# Fitting a nanobody to a bacterial ABM domain

A proline on a helical face of the target, a bacterial ABM domain-containing protein, is the landmark of this binding site. Its rigid ring has no hydrogen to donate to a hydrogen bond, and the side chains of our binder, a nanobody, gather around it.

Target sequence: MIALVVTINIKPGFKDQFMASMMGDARGSNNDEPGCLRFDVLQDNEDENQIHLYEIYKDDAAVEAHRNAPHYVKWREECKDWFATENVRRLATPVYPPPEKWEKRAPVD

Starting nanobody: EVQLVESGGGLVQPGRSLTLSCAASGFTVSDYLMGWYRQAPGKQRELVAAIYKRYTSYADSVKGRFTISRDNAKNSIYLQMNSLRPEDTALYYCARIVYRRDDDLKVYWGQGTQVTVSS

Predicted starting complex, target first:
Amino acid sequence: MIALVVTINIKPGFKDQFMASMMGDARGSNNDEPGCLRFDVLQDNEDENQIHLYEIYKDDAAVEAHRNAPHYVKWREECKDWFATENVRRLATPVYPPPEKWEKRAPVD
Amino acid sequence: EVQLVESGGGLVQPGRSLTLSCAASGFTVSDYLMGWYRQAPGKQRELVAAIYKRYTSYADSVKGRFTISRDNAKNSIYLQMNSLRPEDTALYYCARIVYRRDDDLKVYWGQGTQVTVSS
């Protein structure tokens, strides 16, 4: 089980377009990827142009499936010029809740 | 050797339909994320549609008008373009798309096939 914590800095002036596209990747990941257990999009409370992603995948194959997802490539292509900086990505191992207590989230509109 | 050969482009009137084909060799299309990109004069190349296994995505500008599909027996992908508009005029490219990480993109391109939508 793999946690991925991502911090994204959006170019000033592109927030609305970025967020509209980001929801497509979030819904696709949560709803259409069996191995994606969580995909949370979080607004930073101090920087309106900063968001955080909290992602949980069951294994490395699930992470690879996410990178092959058409909703992921759509998001990357739509947003390619709207990143202010390189994304900060942290790989982590879930400790609590324990891995056997995780279940996939129900589809969300 | 990876090869992608597009065909089916042409001059069509607004409102008409066209089907693009992409024959692949050197790999099995069903194993990879495949897509169609287009490039209009003076613009950047943009993703139009993508397919992987049973999943598809579309650029918002073409959603509901264009359909991507795959024929595994012919090792080919297709783009059905309905209700064509002048703004769909572009050079269309078949692509095999590989994201290893957010910033590690490799795309294998075909030569492109021209679609011109004009009265």
């Amino acid at each position: 089980m793999i946690a991925l914590v991502v911090t994204i800095n959006i170019k000033p002036g592109f927030k609305d377009q970025f967020m509209a596209s980001m929801m497509g990747d979030a819904r696709g990941s949560n709803n259409d990827e069996p191995g994606c257990l969580r995909f949370d999009v979080l607004q930073d409370n101090e920087d309106e142009n900063q968001i955080h992603l909290y992602e949980i995948y069951k294994d490395d194959a699930a992470v690879e499936a996410h990178r092959n997802a058409p909703h992921y490539v759509k998001w990357r292509e739509e947003c390619k010029d709207w990143f202010a900086t390189e994304n900060v990505r942290r790989l982590a191992t879930p400790v609590y809740p324990p891995p056997e207590k995780w279940e996939k989230r129900a589809p969300v509109d | 050797e990876v090869q992608l050969v597009e065909s089916g482009g042409g001059l069509v009137q607004p409102g008409r339909s066209l089907t693009l084909s992409c024959a692949a060799s050197g790999f099995t299309v069903s194993d990879y994320l495949m897509g169609w990109y287009r490039q209009a004069p003076g613009k950047q190349r943009e993703l139009v549609a993508a397919i992987y296994k049973r999943y598809t995505s579309y650029a918002d500008s073409v959603k509901g008008r264009f359909t991507i599909s795959r024929d595994n027996a012919k090792n080919s992908i297709y783009l059905q373009m309905n209700s064509l508009r002048p703004e769909d005029t572009a050079l269309y490219y078949c692509a095999r798309i590989v994201y290893r990480r957010d910033d590690d993109l490799k795309v294998y391109w075909g030569q492109g096939t021209q679609v011109t939508v004009s009265s």

Numbering is sequential along each chain and follows no antibody scheme. Nothing here is measured in a lab: both the structures and the outcomes are computed.

That proline is P70, and the binder surrounds it with L33 from CDR1 and A50, Y52, Y55 and S57 from CDR2. The framework meets target V73, K74, E77 and K80, while CDR3 reaches R67, Y72, V73, R76 and R89. Each candidate is compared with the parent sequence, meaning the best design so far, and every change is made in the binder.

## Candidate 1: L33I

With L33I in CDR1, the binder's predicted hold on the target is far looser. The leucine rests against target N68, P70 and V73, whereas the isoleucine variant cannot be placed reliably. The two residues are isomers, so shape probably matters: isoleucine branches closer to the backbone.

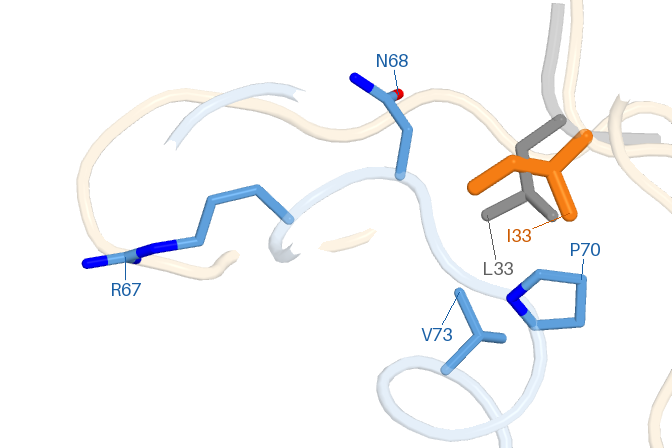
L33I beside target N68, P70 and V73, with the old side chain gray, the new one orange and target residues blue. Here and below, any dashes link polar atoms that lie close in one sampled model; only those that persist from model to model count as bonds in the text.

## Candidate 2: R101Y

The R101Y variant is predicted to bind much more weakly than the parent sequence. This CDR3 arginine only grazes target R67, yet with tyrosine no dependable binding mode emerges. So light a contact does not explain the loss.

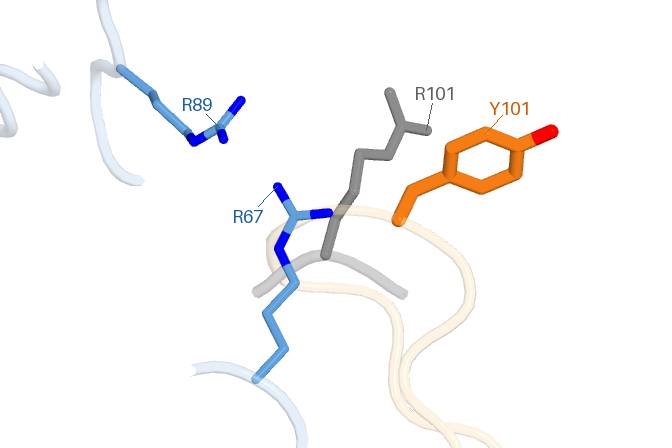
R101Y with target R67 and R89.

## Candidate 3: Y99R and R100Y

The expected effect of Y99R with R100Y on affinity is strongly detrimental. In CDR3, Y99 lies against target R67, Y72, V73 and R76, while R100 just brushes R67. The variant's placement is uncertain. Trading an aromatic ring for a positive charge near two target arginines is a plausible cause, but neither change is tested alone.

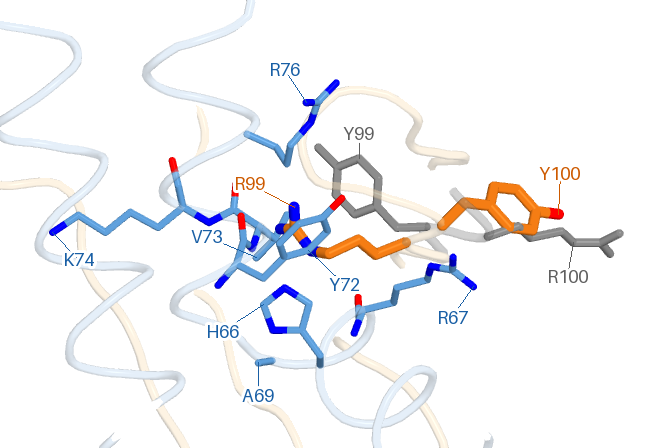
Y99R and R100Y laid onto the parent's pose, near target R67, Y72, V73 and R76.

## Candidate 4: S57Y

S57Y in CDR2 is predicted to be highly unfavorable for binding. The serine hydrogen-bonds to the backbone of target P70 and nestles against P70 and K74. With tyrosine, no convincing complex appears. It also has a hydroxyl, but probably holds it too far out to make the same bond.

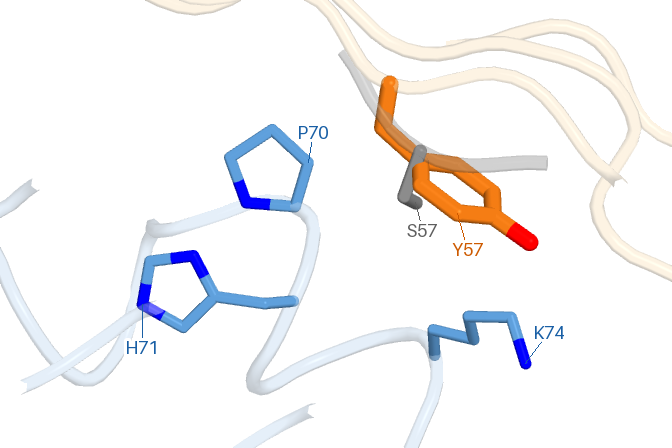
S57Y with target P70, H71 and K74.

## Candidate 5: Y52R

If the binder takes Y52R, the complex is expected to form far less readily. This CDR2 tyrosine covers target N68 and P70, and the arginine variant has no well-defined position. Aromatic faces stack well on proline rings, a fit that a flexible, charged chain may fail to reproduce.

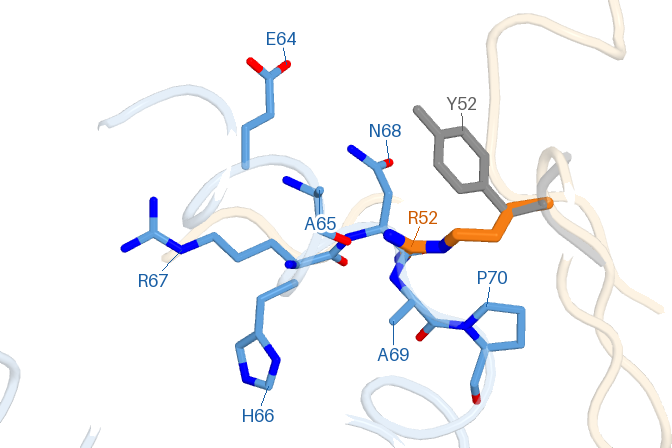
Y52R laid onto the parent's pose, near target N68, A69 and P70.

## Candidate 6: A50I

The modelled interface for A50I is far worse than that of the parent sequence. In CDR2, the alanine's methyl group already touches target P70, and the variant cannot be docked with confidence. There may be no room for anything as large as isoleucine.

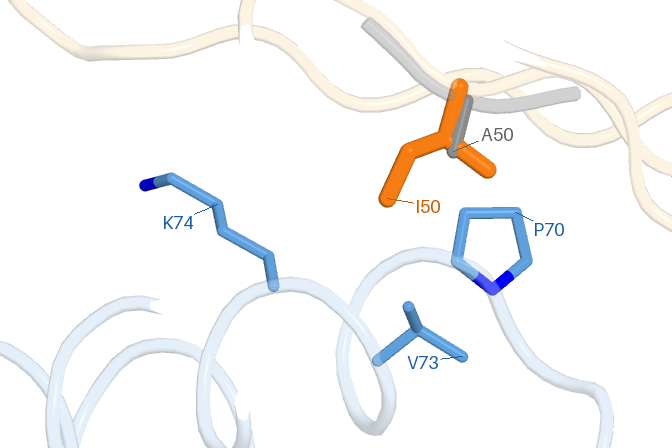
A50I with target P70, V73 and K74.

## Candidate 7: Y99F

With Y99F, the predicted hold is far tighter, and the change enters the parent sequence. Phenylalanine meets the same target residues as tyrosine: R67, Y72, V73 and R76. The contacts therefore leave the gain unexplained, although the hydroxyl may have been costly to bury without a good partner.

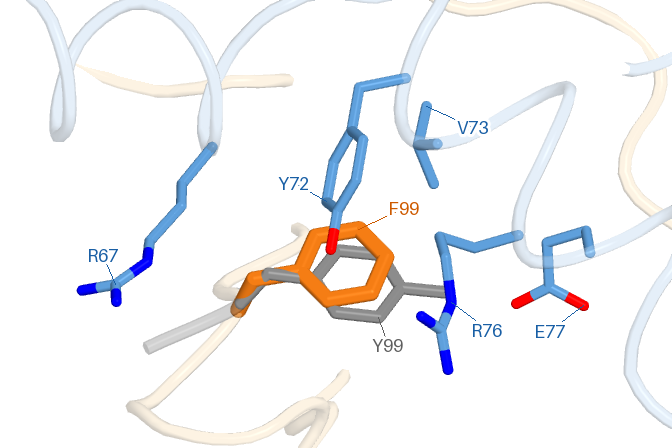
Y99F with target R67, Y72, V73 and R76.

## Candidate 8: S57H

Computed binding of the S57H variant is much weaker than that of the parent sequence. Where serine bonds to the backbone of target P70, histidine gives no trustworthy arrangement. Like the tyrosine result, this suggests that the space beside P70 and K74 is too cramped for a ring.

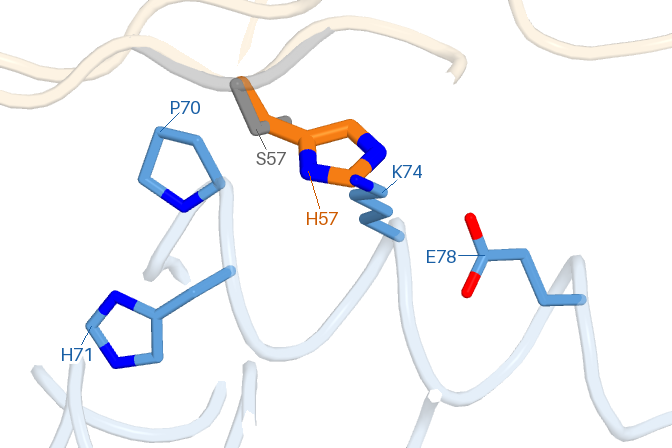
S57H laid onto the parent's pose, near target P70, H71 and K74.

## Candidate 9: L33S

The expected effect of L33S on affinity is detrimental. Serine stays against target N68 and gains a hydrogen bond to its backbone, but loses P70 and V73. Elsewhere, binder L47 picks up target K74. These additions apparently do not repay the lost nonpolar packing.

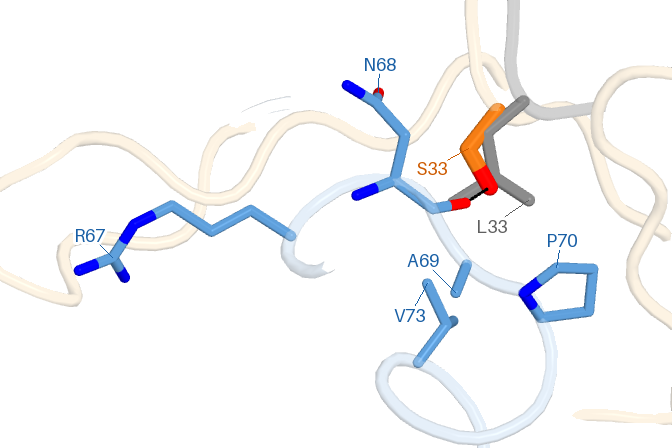
L33S with target N68, P70 and V73.

## Candidate 10: L33W

L33W is modelled as highly unfavorable for binding. Leucine's fit against target N68, P70 and V73 gives way to an uncertain placement. Tryptophan offers more nonpolar surface, but its double ring is probably too bulky here.

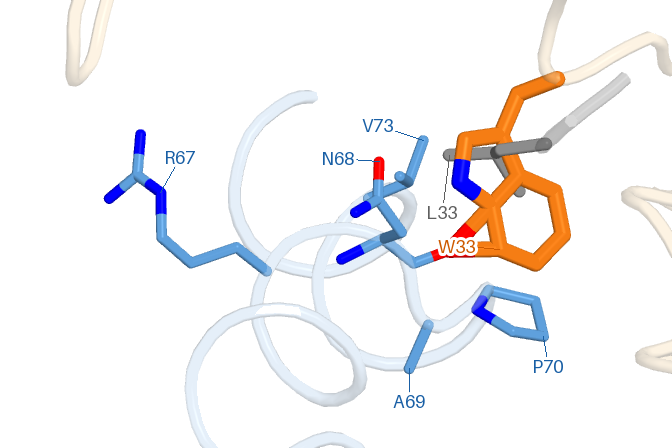
L33W with target N68, A69, P70 and V73.

## Candidate 11: Y58W and D103G

With both Y58W and D103G, the complex is predicted to form far less readily. In CDR2, position 58 keeps its backbone hydrogen bond to target K74. In CDR3, D103 leans on target R76 and forms a salt bridge with it, while glycine offers only a backbone hydrogen bond. The lost side chain, a floppier loop or the larger tryptophan could each be responsible.

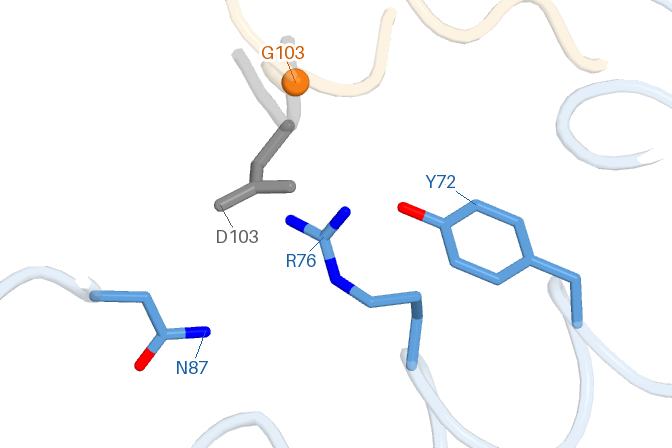
D103G with target Y72, R76 and N87.

## Candidate 12: R100S and D103F

The modelled interface for R100S with D103F is far better than that of the parent sequence, and both changes carry forward. Position 100 goes from no consistent contact to a light touch on target R67. F103 gives up the salt bridge, bonds to target R76 through its own backbone, and settles against L4, R67, Y72 and R89.

Arginine's hydrocarbon stem and flat head can both support a ring, so a basic patch can suit a nonpolar partner. This packing plausibly contributes, though the pair does not separate the two changes.

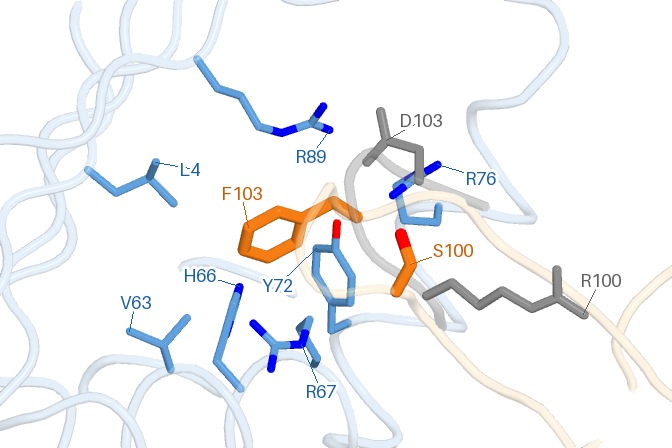
D103F and R100S with target L4, R67, Y72, R76 and R89.

## Candidate 13: L105D

With L105D in CDR3, the predicted hold is far looser. The leucine only skims target R76 and E77, yet the aspartate variant finds no reliable position. Repulsion from E77 is possible, but so is a simple need for the leucine.

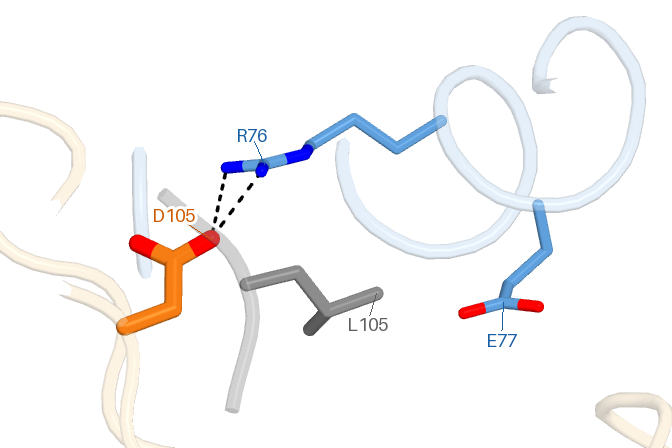
L105D with target R76 and E77.

## Candidate 14: L105A

The L105A variant is expected to bind much more weakly than the parent sequence. Alanine keeps no lasting contact with the target, and since it is neutral, repulsion cannot account for both losses at this position. Leucine's faint contacts do not explain them either; it may help hold CDR3 in shape.

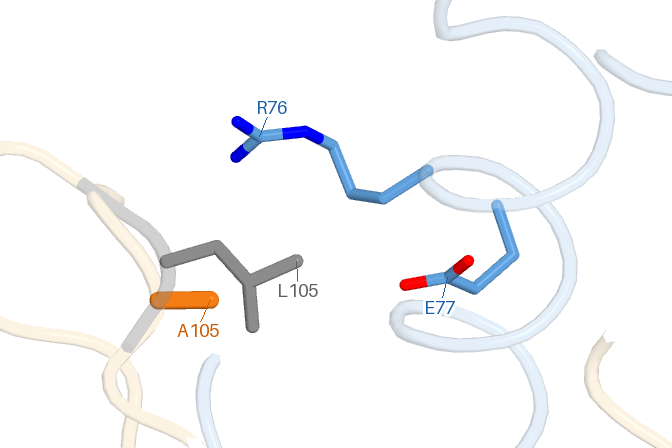
L105A with target R76 and E77.

## Candidate 15: L33T and F103D

The predicted effect of L33T with F103D on affinity is strongly detrimental. Threonine hydrogen-bonds to the backbone of target N68 but loses leucine's packing. Aspartate forms salt bridges with target R76 and R89 and a hydrogen bond to Y72, in place of the ring's packing. Binder R45 also loses its backbone bond to target K80.

The blame cannot be divided, but added polar bonds evidently do not guarantee a better interface, perhaps because polar groups must shed water to make them.

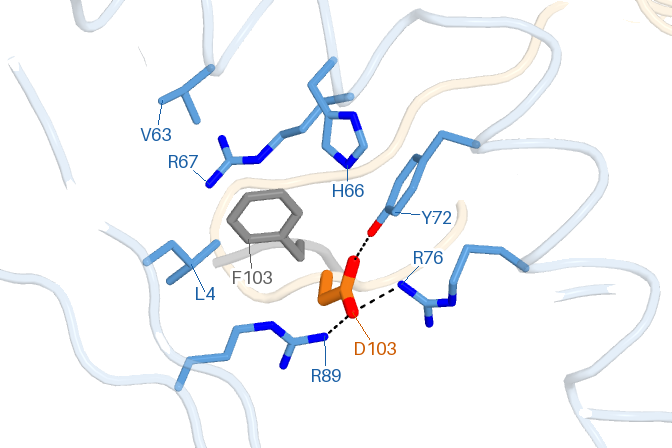
F103D with target L4, R67, Y72, R76 and R89.

## Candidate 16: F103Y

F103Y is predicted to have essentially no effect on binding, and the parent sequence keeps phenylalanine. Tyrosine still lies against target R67, Y72 and R89 and retains the backbone bond to R76, though it no longer meets L4. The shared ring seems to be what counts.

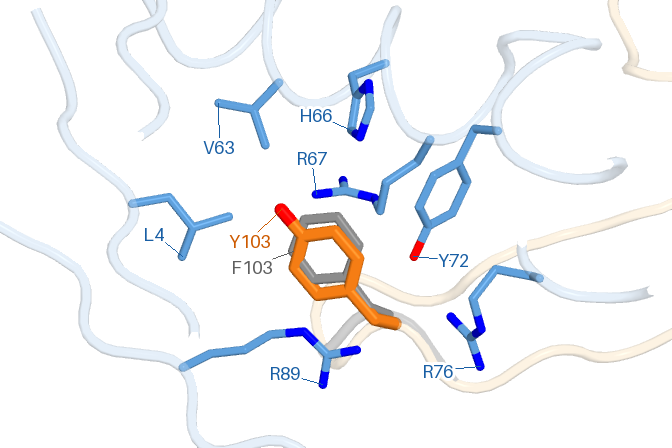
F103Y with target L4, R67, Y72, R76 and R89.

## Candidate 17: Y55L

If the binder takes Y55L in CDR2, the complex is expected to form more readily, and the change is kept. Leucine preserves the contacts with target D32 and P70 while giving up tyrosine's hydrogen bond to the D32 backbone. No new contact explains the gain; the smaller side chain may simply sit more comfortably.

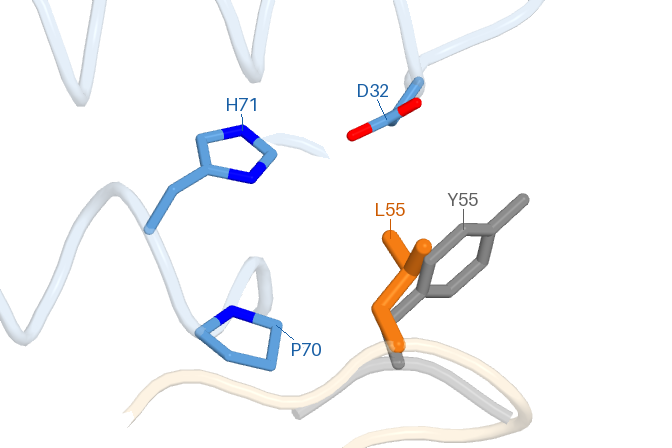
Y55L with target D32, P70 and H71.

## The final design

Candidate 17 is the best design overall, carrying Y55L, Y99F, R100S and D103F. It ranks far above the start, and its interface is predicted with confidence.

Final sequence: EVQLVESGGGLVQPGRSLTLSCAASGFTVSDYLMGWYRQAPGKQRELVAAIYKRLTSYADSVKGRFTISRDNAKNSIYLQMNSLRPEDTALYYCARIVFSRDFDLKVYWGQGTQVTVSS

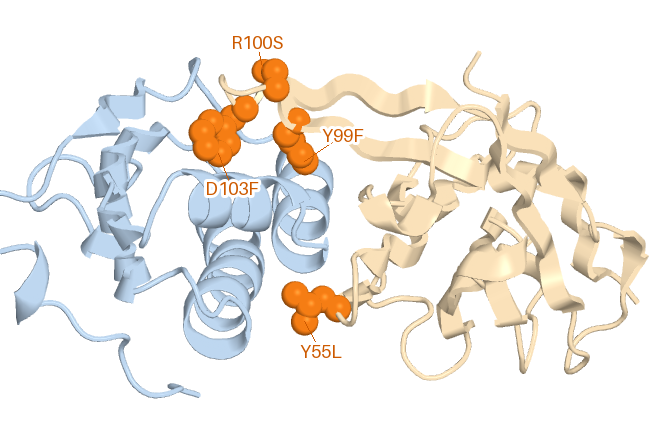
The whole final complex, with the target pale blue, the binder pale orange and the side chains that differ from the start as orange spheres.

## What this target wants from a binder

Around target P70, the predictions favor a closely fitted, mostly nonpolar collar: leucine at binder positions 33 and 55, tyrosine at 52, and the small A50 and S57, with the serine bonding to the target backbone. They disfavor extra bulk at 50 or 57, arginine at 52, and every replacement tried for L33.

Around target R67, Y72, R76 and R89, they favor aromatic rings from CDR3: phenylalanine at 99, and phenylalanine or tyrosine at 103, here alongside S100. Binder R101 and L105 are worth keeping despite their slight contacts. The rest of the interface, which no candidate varies alone, includes binder Y37 on target E77, L47 and I97 on V73, D60 on K74, and backbone bonds from R45 to K80 and from Y58 to K74.

Overall, the predictions favor well-shaped packing, and they warn against trading it for extra hydrogen bonds or salt bridges, even where the target is charged.